Mutating a minibinder against a Bacillales RNA polymerase sigma factor

The target is an RNA polymerase sigma factor from Bacillales, or possibly one domain of it.

Target sequence: MQEDAQIIQQILQGNQVAIDELVHLYYDEIFRYIVRMGCSTEDSMDLTQEVFITVMKSIHTYKEQGHFRAWLYKIAHNQTMNVFKKNKHESNYFKTKEENVVMTDFSNKVVDQAFIEELLNQLPVKQRDVVILKYYHGFKSKEIAKITGSTLPGVKSRLFQALQKLRKYIGEE

Starting binder sequence: MRKRREEREYKKLLKELKKTINSNDKKALYKAFRSAMRFLKRHSKDSSNNSDDIDIEILALEILFRLIRIASSSGDRAKAVAN

Predicted starting complex, target first:
Amino acid sequence: MQEDAQIIQQILQGNQVAIDELVHLYYDEIFRYIVRMGCSTEDSMDLTQEVFITVMKSIHTYKEQGHFRAWLYKIAHNQTMNVFKKNKHESNYFKTKEENVVMTDFSNKVVDQAFIEELLNQLPVKQRDVVILKYYHGFKSKEIAKITGSTLPGVKSRLFQALQKLRKYIGEE
Amino acid sequence: MRKRREEREYKKLLKELKKTINSNDKKALYKAFRSAMRFLKRHSKDSSNNSDDIDIEILALEILFRLIRIASSSGDRAKAVAN
Repeated sequence: MQEDAQIIQQILQGNQVAIDELVHLYYDEIFRYIVRMGCSTEDSMDLTQEVFITVMKSIHTYKEQGHFRAWLYKIAHNQTMNVFKKNKHESNYFKTKEENVVMTDFSNKVVDQAFIEELLNQLPVKQRDVVILKYYHGFKSKEIAKITGSTLPGVKSRLFQALQKLRKYIGEE
Repeated sequence: MRKRREEREYKKLLKELKKTINSNDKKALYKAFRSAMRFLKRHSKDSSNNSDDIDIEILALEILFRLIRIASSSGDRAKAVAN
């Protein structure tokens, strides 16, 4: 938070080196958000670059109040949703096959992440989005409402619906 | 008065979830998850700017994912890796 405020001020003052610092600070988490939403690795790389291009074009409109990360994710969210609208009429994404083929099981963490992310892909996209933003990226429900253009009750409802849908995989019955 | 009662309920639930989250006891995890889901259901349409739900939501997700892993630890892990 305080770290990005100084970087952003330097960018606004014309310090081009600060742009690279901003990208390094946020690139990996934006890439992971897009991958977790269900985009292929290749599409996620392209989308991440497009996100930062949009950020640089729009950063002069950002008013610093300690909310840059949420502002950044709003841009990432909007661009990711546009991809899902386009691909709604296309064939399925098979990103899990690509990642699974490349990765032999070298750790339980890798296996556990692929399994949970496969389950999340079974959620409607708006429910999946809320779970990913909260669980993996640490946003509060009010921040998620701003990122997704939703209301706070709407975010809470989608999270509850996601929990109910995933509940069936507990396997106790 | 209601808000005081709700705050006590929230704090009690939060303490229970934090104590239980690292357990390997499937029954304790199920009970904690059910308690979290009841709380979230009562508050899912609440428009109040209350930070209490944030902690319960994260803990409910962690318990849920842990229960799912327990249910599928031998079979579905292998299936998820293979395809």

All structures and binding effects described here are computed predictions, and none is an experimental finding.

1. In this binder, Y30->L, D46->N and I68->Q together are predicted to reduce binding sharply relative to the reference (the best design so far, here the starting one). The candidate has no reliable pose. In the reference, helix 2 residue Y30 hydrogen-bonds to the backbone of target I170, loop residue D46 makes a backbone hydrogen bond to target K156, and helix 3 residue I68 lies against target F115, L119, Y169 and I170. Polar glutamine probably suits that hydrophobic patch poorly, but its effect is not isolated.

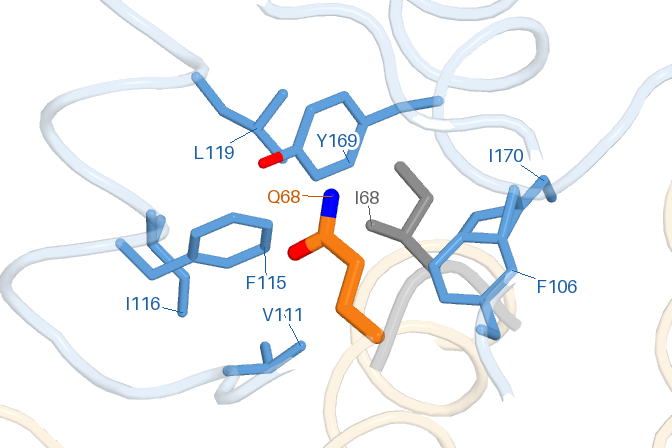
The I68->Q site near target F115, L119, Y169 and I170, with the old side chain gray, the new one orange and target residues blue. In every panel, a dashed line is a polar contact in that particular model; the text counts only contacts that most of the models share.

2. When M37->I, E57->R and L61->F are introduced, the predicted complex is much weaker, with no dependable arrangement. M37 on helix 2 normally covers target F160, L163 and Q164. On helix 3, L61 meets target V131, Y135 and L163, while E57 forms a salt bridge with target K134 and a hydrogen bond to S141. Arginine would put positive charge beside that lysine, and the reshaped hydrophobic side chains may fit less well. The reference stays.

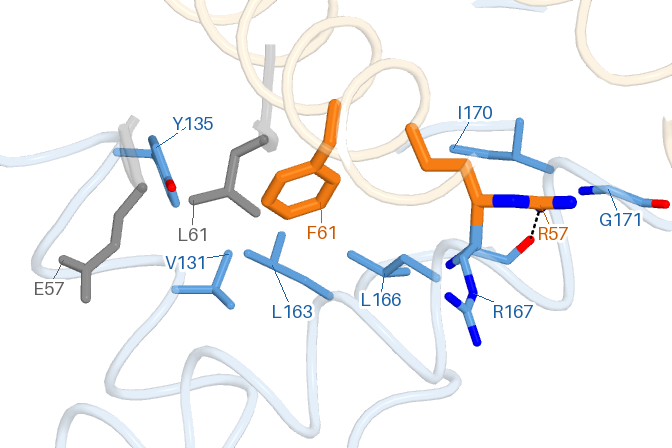
L61->F and E57->R, shown with target V131, Y135, L163 and L166.

3. What I54->A, E62->D and I68->M produce on helix 3 is far weaker predicted binding. I54 only grazes target K134 in the reference, E62 rests on target Y135, and I68 occupies the patch around target F115. The mutations look mild, but the model cannot place the candidate with confidence, so the contacts do not reveal the cause.

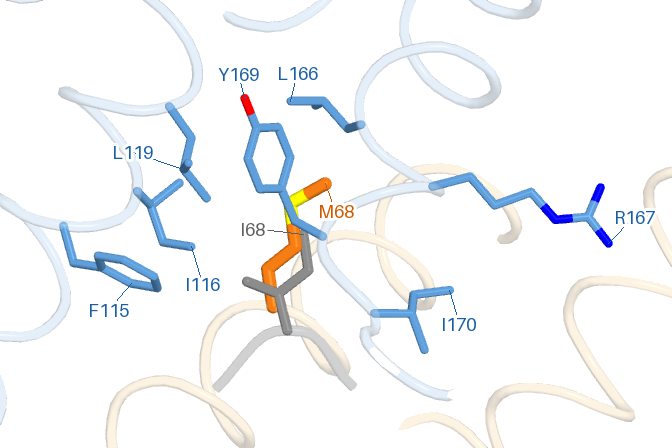
I68->M laid onto the earlier design's pose, near target F115, L119, Y169 and I170.

4. In the N49->G variant, predicted recognition of the target is about equal to that of the reference. The loop asparagine lies against target K142, whereas glycine scarcely reaches it. That contact appears to contribute little, and the reference is kept.

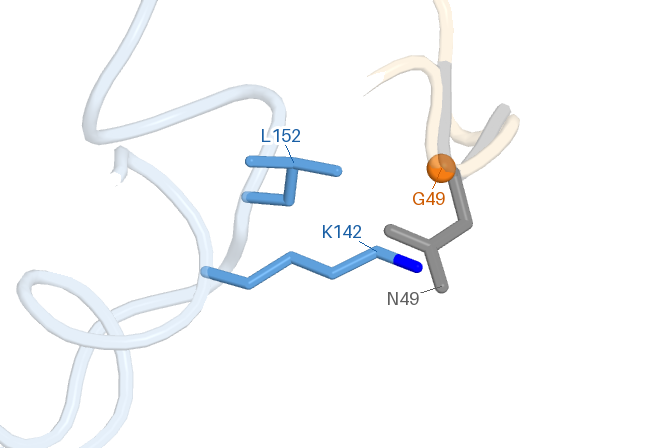
N49->G beside target K142 and L152.

5. D46->E, R69->A and R77->K in the binder: likely on par with the reference. Loop position 46 gives up its backbone hydrogen bond to target K156, helix 3 position 69 loses its salt bridge with target D112, and binder I58 leaves target K134. Position 77 has no lasting contact in either form. The lost interactions seem dispensable, but the candidate offers no gain and is set aside.

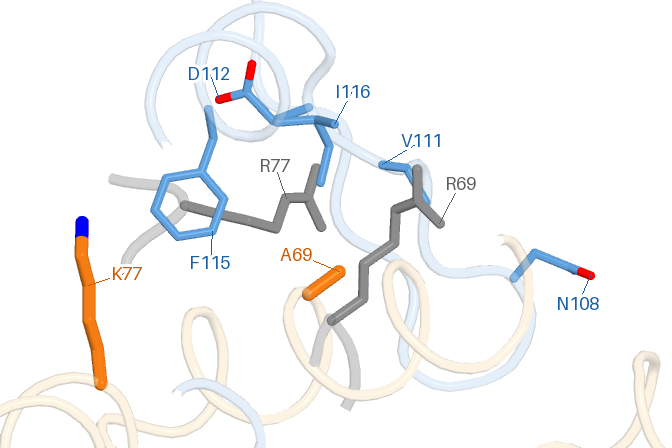
R69->A and R77->K, shown with target V111, D112, F115 and I116.

6. Against the target, S44->G makes for an essentially unchanged binder in the prediction. This helix 2 serine merely brushes target P153, K156 and S157, and glycine brushes only K156. The backbone hydrogen bond from binder D46 to target K156 disappears again, reinforcing the inference that it matters little. The reference stands.

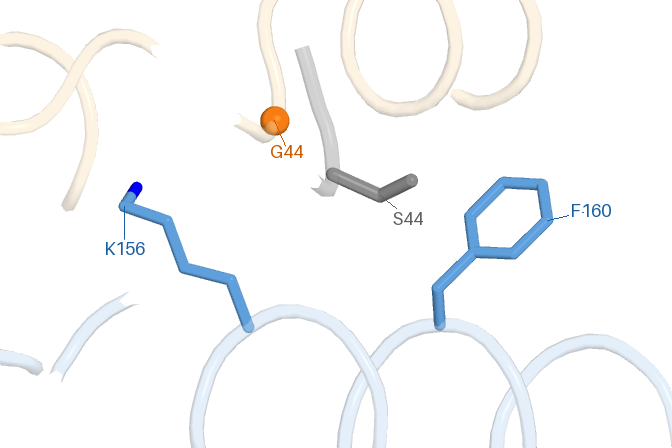
S44->G near target K156 and F160.

7. In this binder, K41->E, L61->H and L64->G are expected to reduce binding severely, and no credible pose emerges. K41 on helix 2 normally lies across target F160, while L61 and L64 on helix 3 cover the hydrophobic surface formed by target V131, Y135, L163, L166 and I170. Histidine adds polarity there, and glycine removes a side chain and tends to destabilize helices. Either could contribute to the loss.

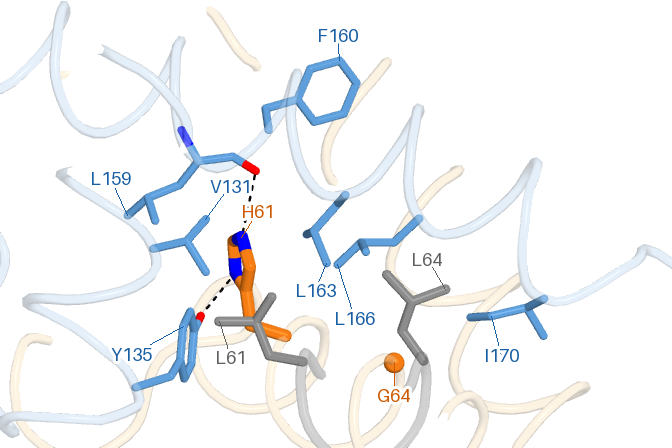
L61->H and L64->G, shown with target V131, Y135, L163, L166 and I170.

8. When L61->Q, L67->E and I68->V are introduced, the modelled complex is far weaker and its geometry uncertain. All lie on helix 3, where the reference sets L61 against target Y135 and L163, and L67 and I68 against target I170. Glutamine and glutamate are costly to remove from water without polar partners, which makes them more plausible causes than the still hydrophobic valine.

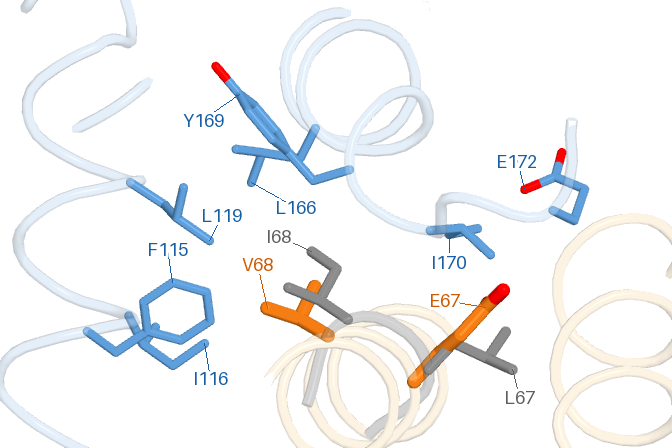
I68->V and L67->E laid onto the earlier design's pose, near target F115, L119 and I170.

9. What L67->M produces is much weaker computed binding. Methionine reaches from helix 3 to target I170 just as leucine does, yet the binder shifts, I68 loses target F115, and R69 loses its salt bridge with target D112. That bridge seemed expendable in candidate 5, so the altered pose may matter more. The local contact does not explain a loss this large.

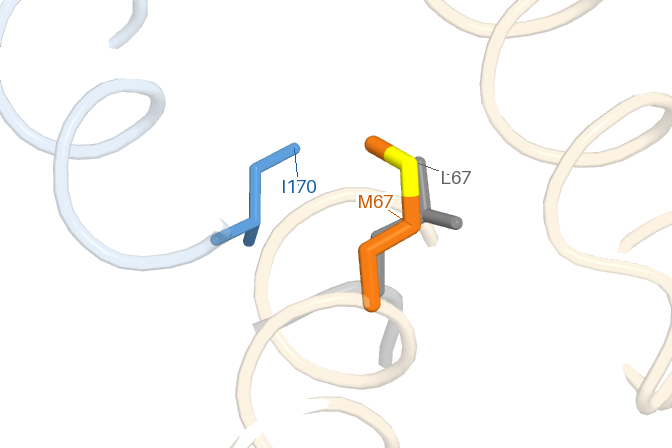
L67->M beside target I170.

10. In the S44->F, A60->Y and S72->N variant, predicted recognition is far poorer than in the reference, with no trustworthy pose. S44 on helix 2 sits at the fringe of target K156. On helix 3, A60 rests on target L163 and S72 skims target F115. Each small side chain becomes larger, so crowding is a reasonable inference, although no single mutation can be blamed.

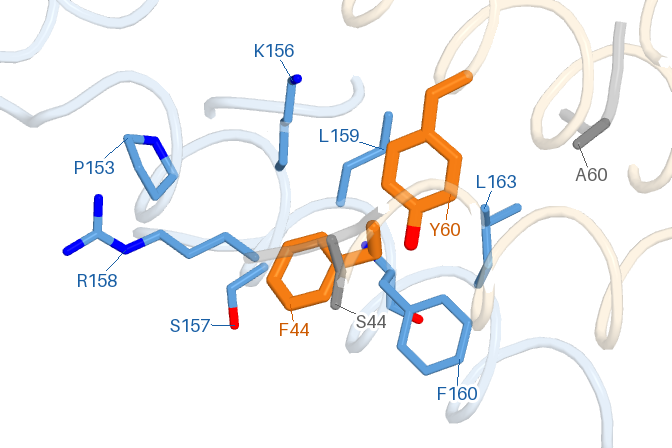
S44->F and A60->Y laid onto the earlier design's pose, near target K156, F160 and L163.

11. F33->H, L61->M and D76->T in the binder: likely a much poorer binder than the reference. F33 on helix 2 lies against target R167 and I170, but histidine only grazes R167. On helix 3, M61 keeps target Y135 and L163 and trades V131 for L159, while position 76 makes no stable contact. The binder moves, separating E57 from its hydrogen bond with target S141, A60 from target L163 and R69 from target D112. Altered packing at 33 or 61 may unsettle the wider interface.

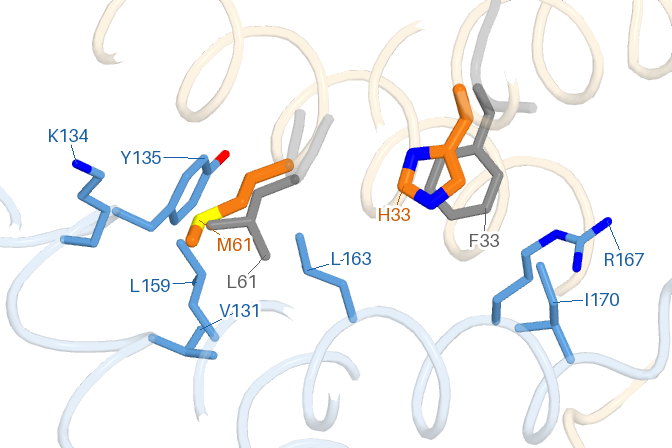
L61->M and F33->H, shown with target V131, Y135, L163, R167 and I170.

12. Against the target, Y30->K, E62->K and A78->K make for a better predicted binder, and this candidate becomes the reference. On helix 2, K30 gives up the tyrosine's backbone hydrogen bond to target I170 and its packing on I170 and E172. On helix 3, K62 rests on target Y135 as glutamate did, K78 has no persistent contact, and L61 gains target K134. The added positive charge or a subtle reseating might help, but the contacts give no clear explanation.

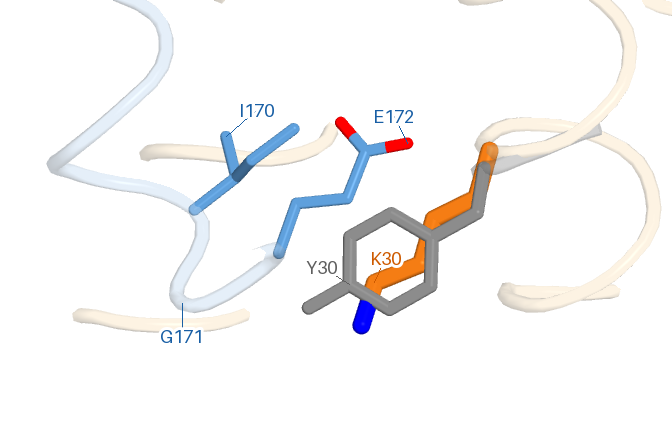
Y30->K near target I170, G171 and E172.

13. In this binder, I68->L does not appreciably alter predicted binding. The helix 3 side chain keeps target L119 and Y169 and exchanges F115 for I170. Binder K30 gains a hydrogen bond to the backbone of target E173, F33 gains target L163, and F65 swaps target L166 for Y136. The patch apparently accepts either aliphatic shape, and the reference retains isoleucine.

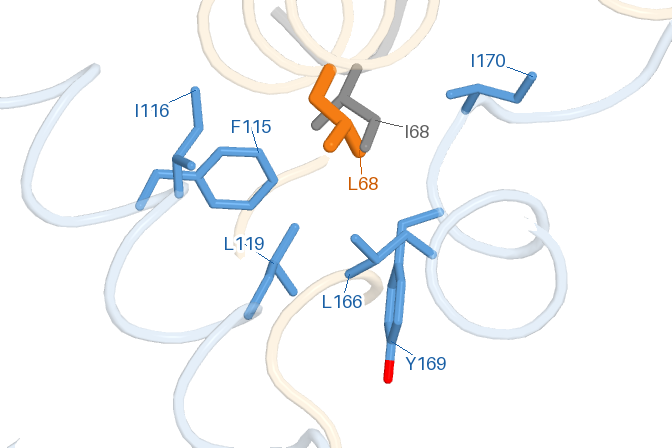
I68->L among target F115, L119, Y169 and I170.

14. When F33->Y, K41->F and E57->N are introduced, the predicted complex is much weaker and lacks a well-defined pose. In the reference, helix 2 residues F33 and K41 lie against target R167 and F160, respectively. On helix 3, the shorter, neutral asparagine cannot reproduce the salt bridge from E57 to target K134. This echoes candidate 2, though both losses involve other mutations.

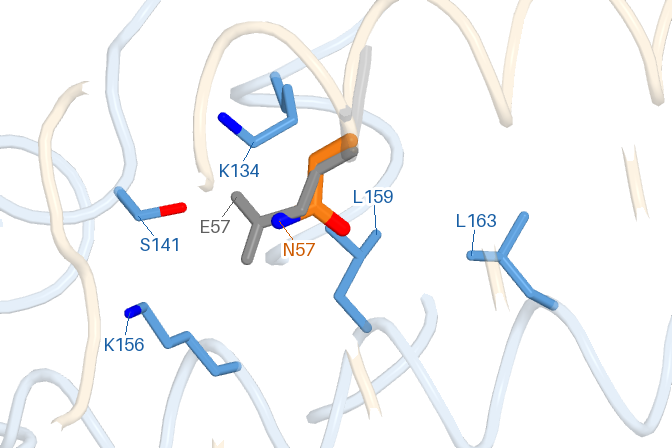
E57->N laid onto the earlier design's pose, near target K134, S141 and L159.

15. What K30->E, F33->L and F65->D produce is far weaker expected binding, again without a convincing pose. On helix 2, K30 has only glancing contact with target I170 and G171, and F33 rests on target R167. F65 on helix 3 nestles among target I116, Y135 and L166. Burying aspartate there is the likeliest problem, although the other mutations may contribute.

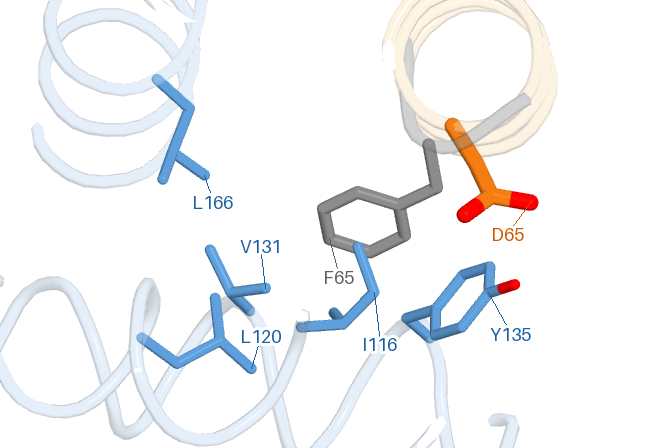
F65->D laid onto the earlier design's pose, near target I116, Y135 and L166.

16. In the K30->H, L67->M and I68->V variant, modelled recognition roughly equals that of the reference, which is retained. H30 on helix 2 gains a hydrogen bond to target R167. On helix 3, M67 keeps target I170, and V68 keeps target F115 and L119 while exchanging Y169 for I170. Binder S72 gains a hydrogen bond to target D112, and L61 loses target L159. Because L67->M alone is so damaging in candidate 9, its effect evidently depends on the surrounding sequence.

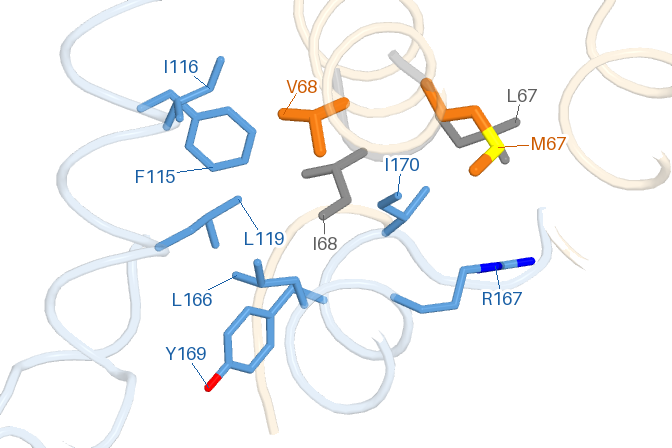
I68->V and L67->M, shown with target F115, L119, Y169 and I170.

17. F33->W, F65->V and I68->A in the binder: likely a poorer binder than the reference. W33 on helix 2 adds target L163 to R167, but on helix 3, V65 loses target Y135 and L166, and A68 loses target L119 and Y169. The pose shifts, taking L67 off target I170 and bringing K30 near the like-charged target R167. The smaller side chains probably underfill the hydrophobic surface.

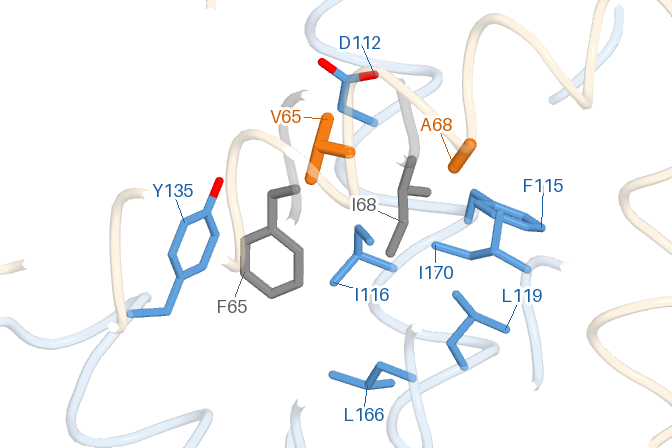
I68->A and F65->V, shown with target I116, L119, Y135 and L166.

18. Against the target, I54->D makes for a better binder in the prediction, and it is carried forward. The helix 3 isoleucine has no consistent contact in the reference. Aspartate forms a salt bridge with target K134, lies against K140 and hydrogen-bonds to the backbone of S141, so its negative charge appears well suited to this lysine-rich site. Binder S51 and D53 gain a backbone hydrogen bond and a salt bridge, respectively, with target K156, and F65 gains target V131. These gains seem to outweigh the lost links from binder L40, D46 and D55 to target F160, K156 and K134, respectively.

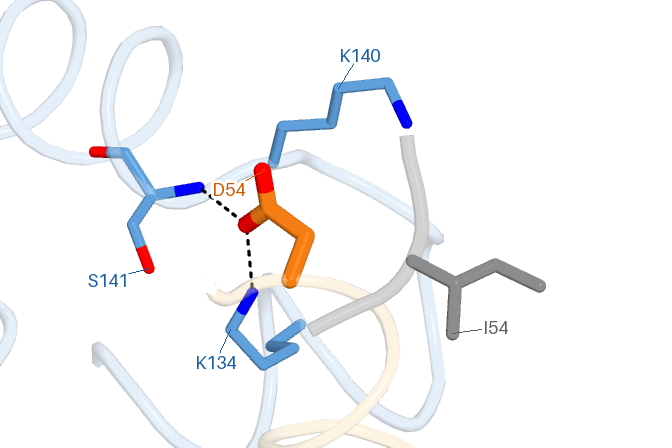
I54->D with the old binder laid onto the new pose, near target K134, K140 and S141.

Candidate 18 is the best design overall. It carries Y30->K, I54->D, E62->K and A78->K, has a confidently modelled interface, and is predicted to bind better than the starting design.

Final binder sequence: MRKRREEREYKKLLKELKKTINSNDKKALKKAFRSAMRFLKRHSKDSSNNSDDDDIEILALKILFRLIRIASSSGDRKKAVAN

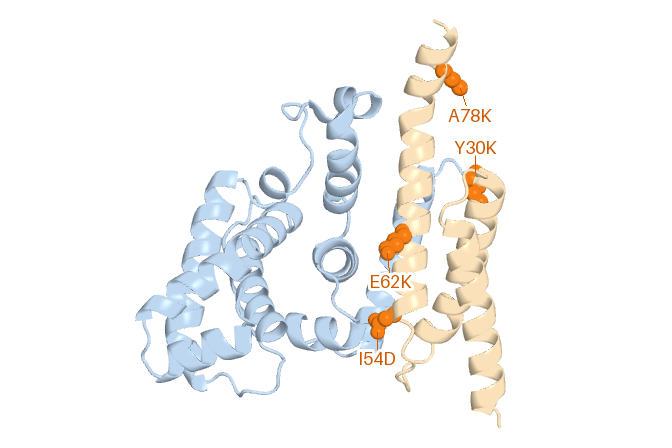
The whole final complex, with the target pale blue, the binder pale orange and side chains that differ from the start as orange spheres.

The predictions favor a hydrophobic face on helix 3, with binder L61, L64, F65, L67 and I68 covering target F115, I116, L119, V131, Y135, L163, L166, Y169 and I170. Position 68 accepts isoleucine or leucine, and valine in one combination, while leucine is the safer choice at 67. On helix 2, F33, M37 and K41 extend the packing to target R167, L163 and F160.

Beside this face, the predictions favor acidic side chains: binder D54 and E57 pair with target K134 and hydrogen-bond to S141, and D53 pairs with target K156. Only I54->D is shown to help on its own, as the three lysine mutations succeed as a group. The original side chains at binder 30, 44, 46, 49 and 69 appear replaceable.

The predictions argue against polar or charged residues on the hydrophobic face, shrinking 64 or 65, losing the acid at 57, and adding bulk at 44 and 60. These cautions come from combined mutations, so each remains an inference about the individual position.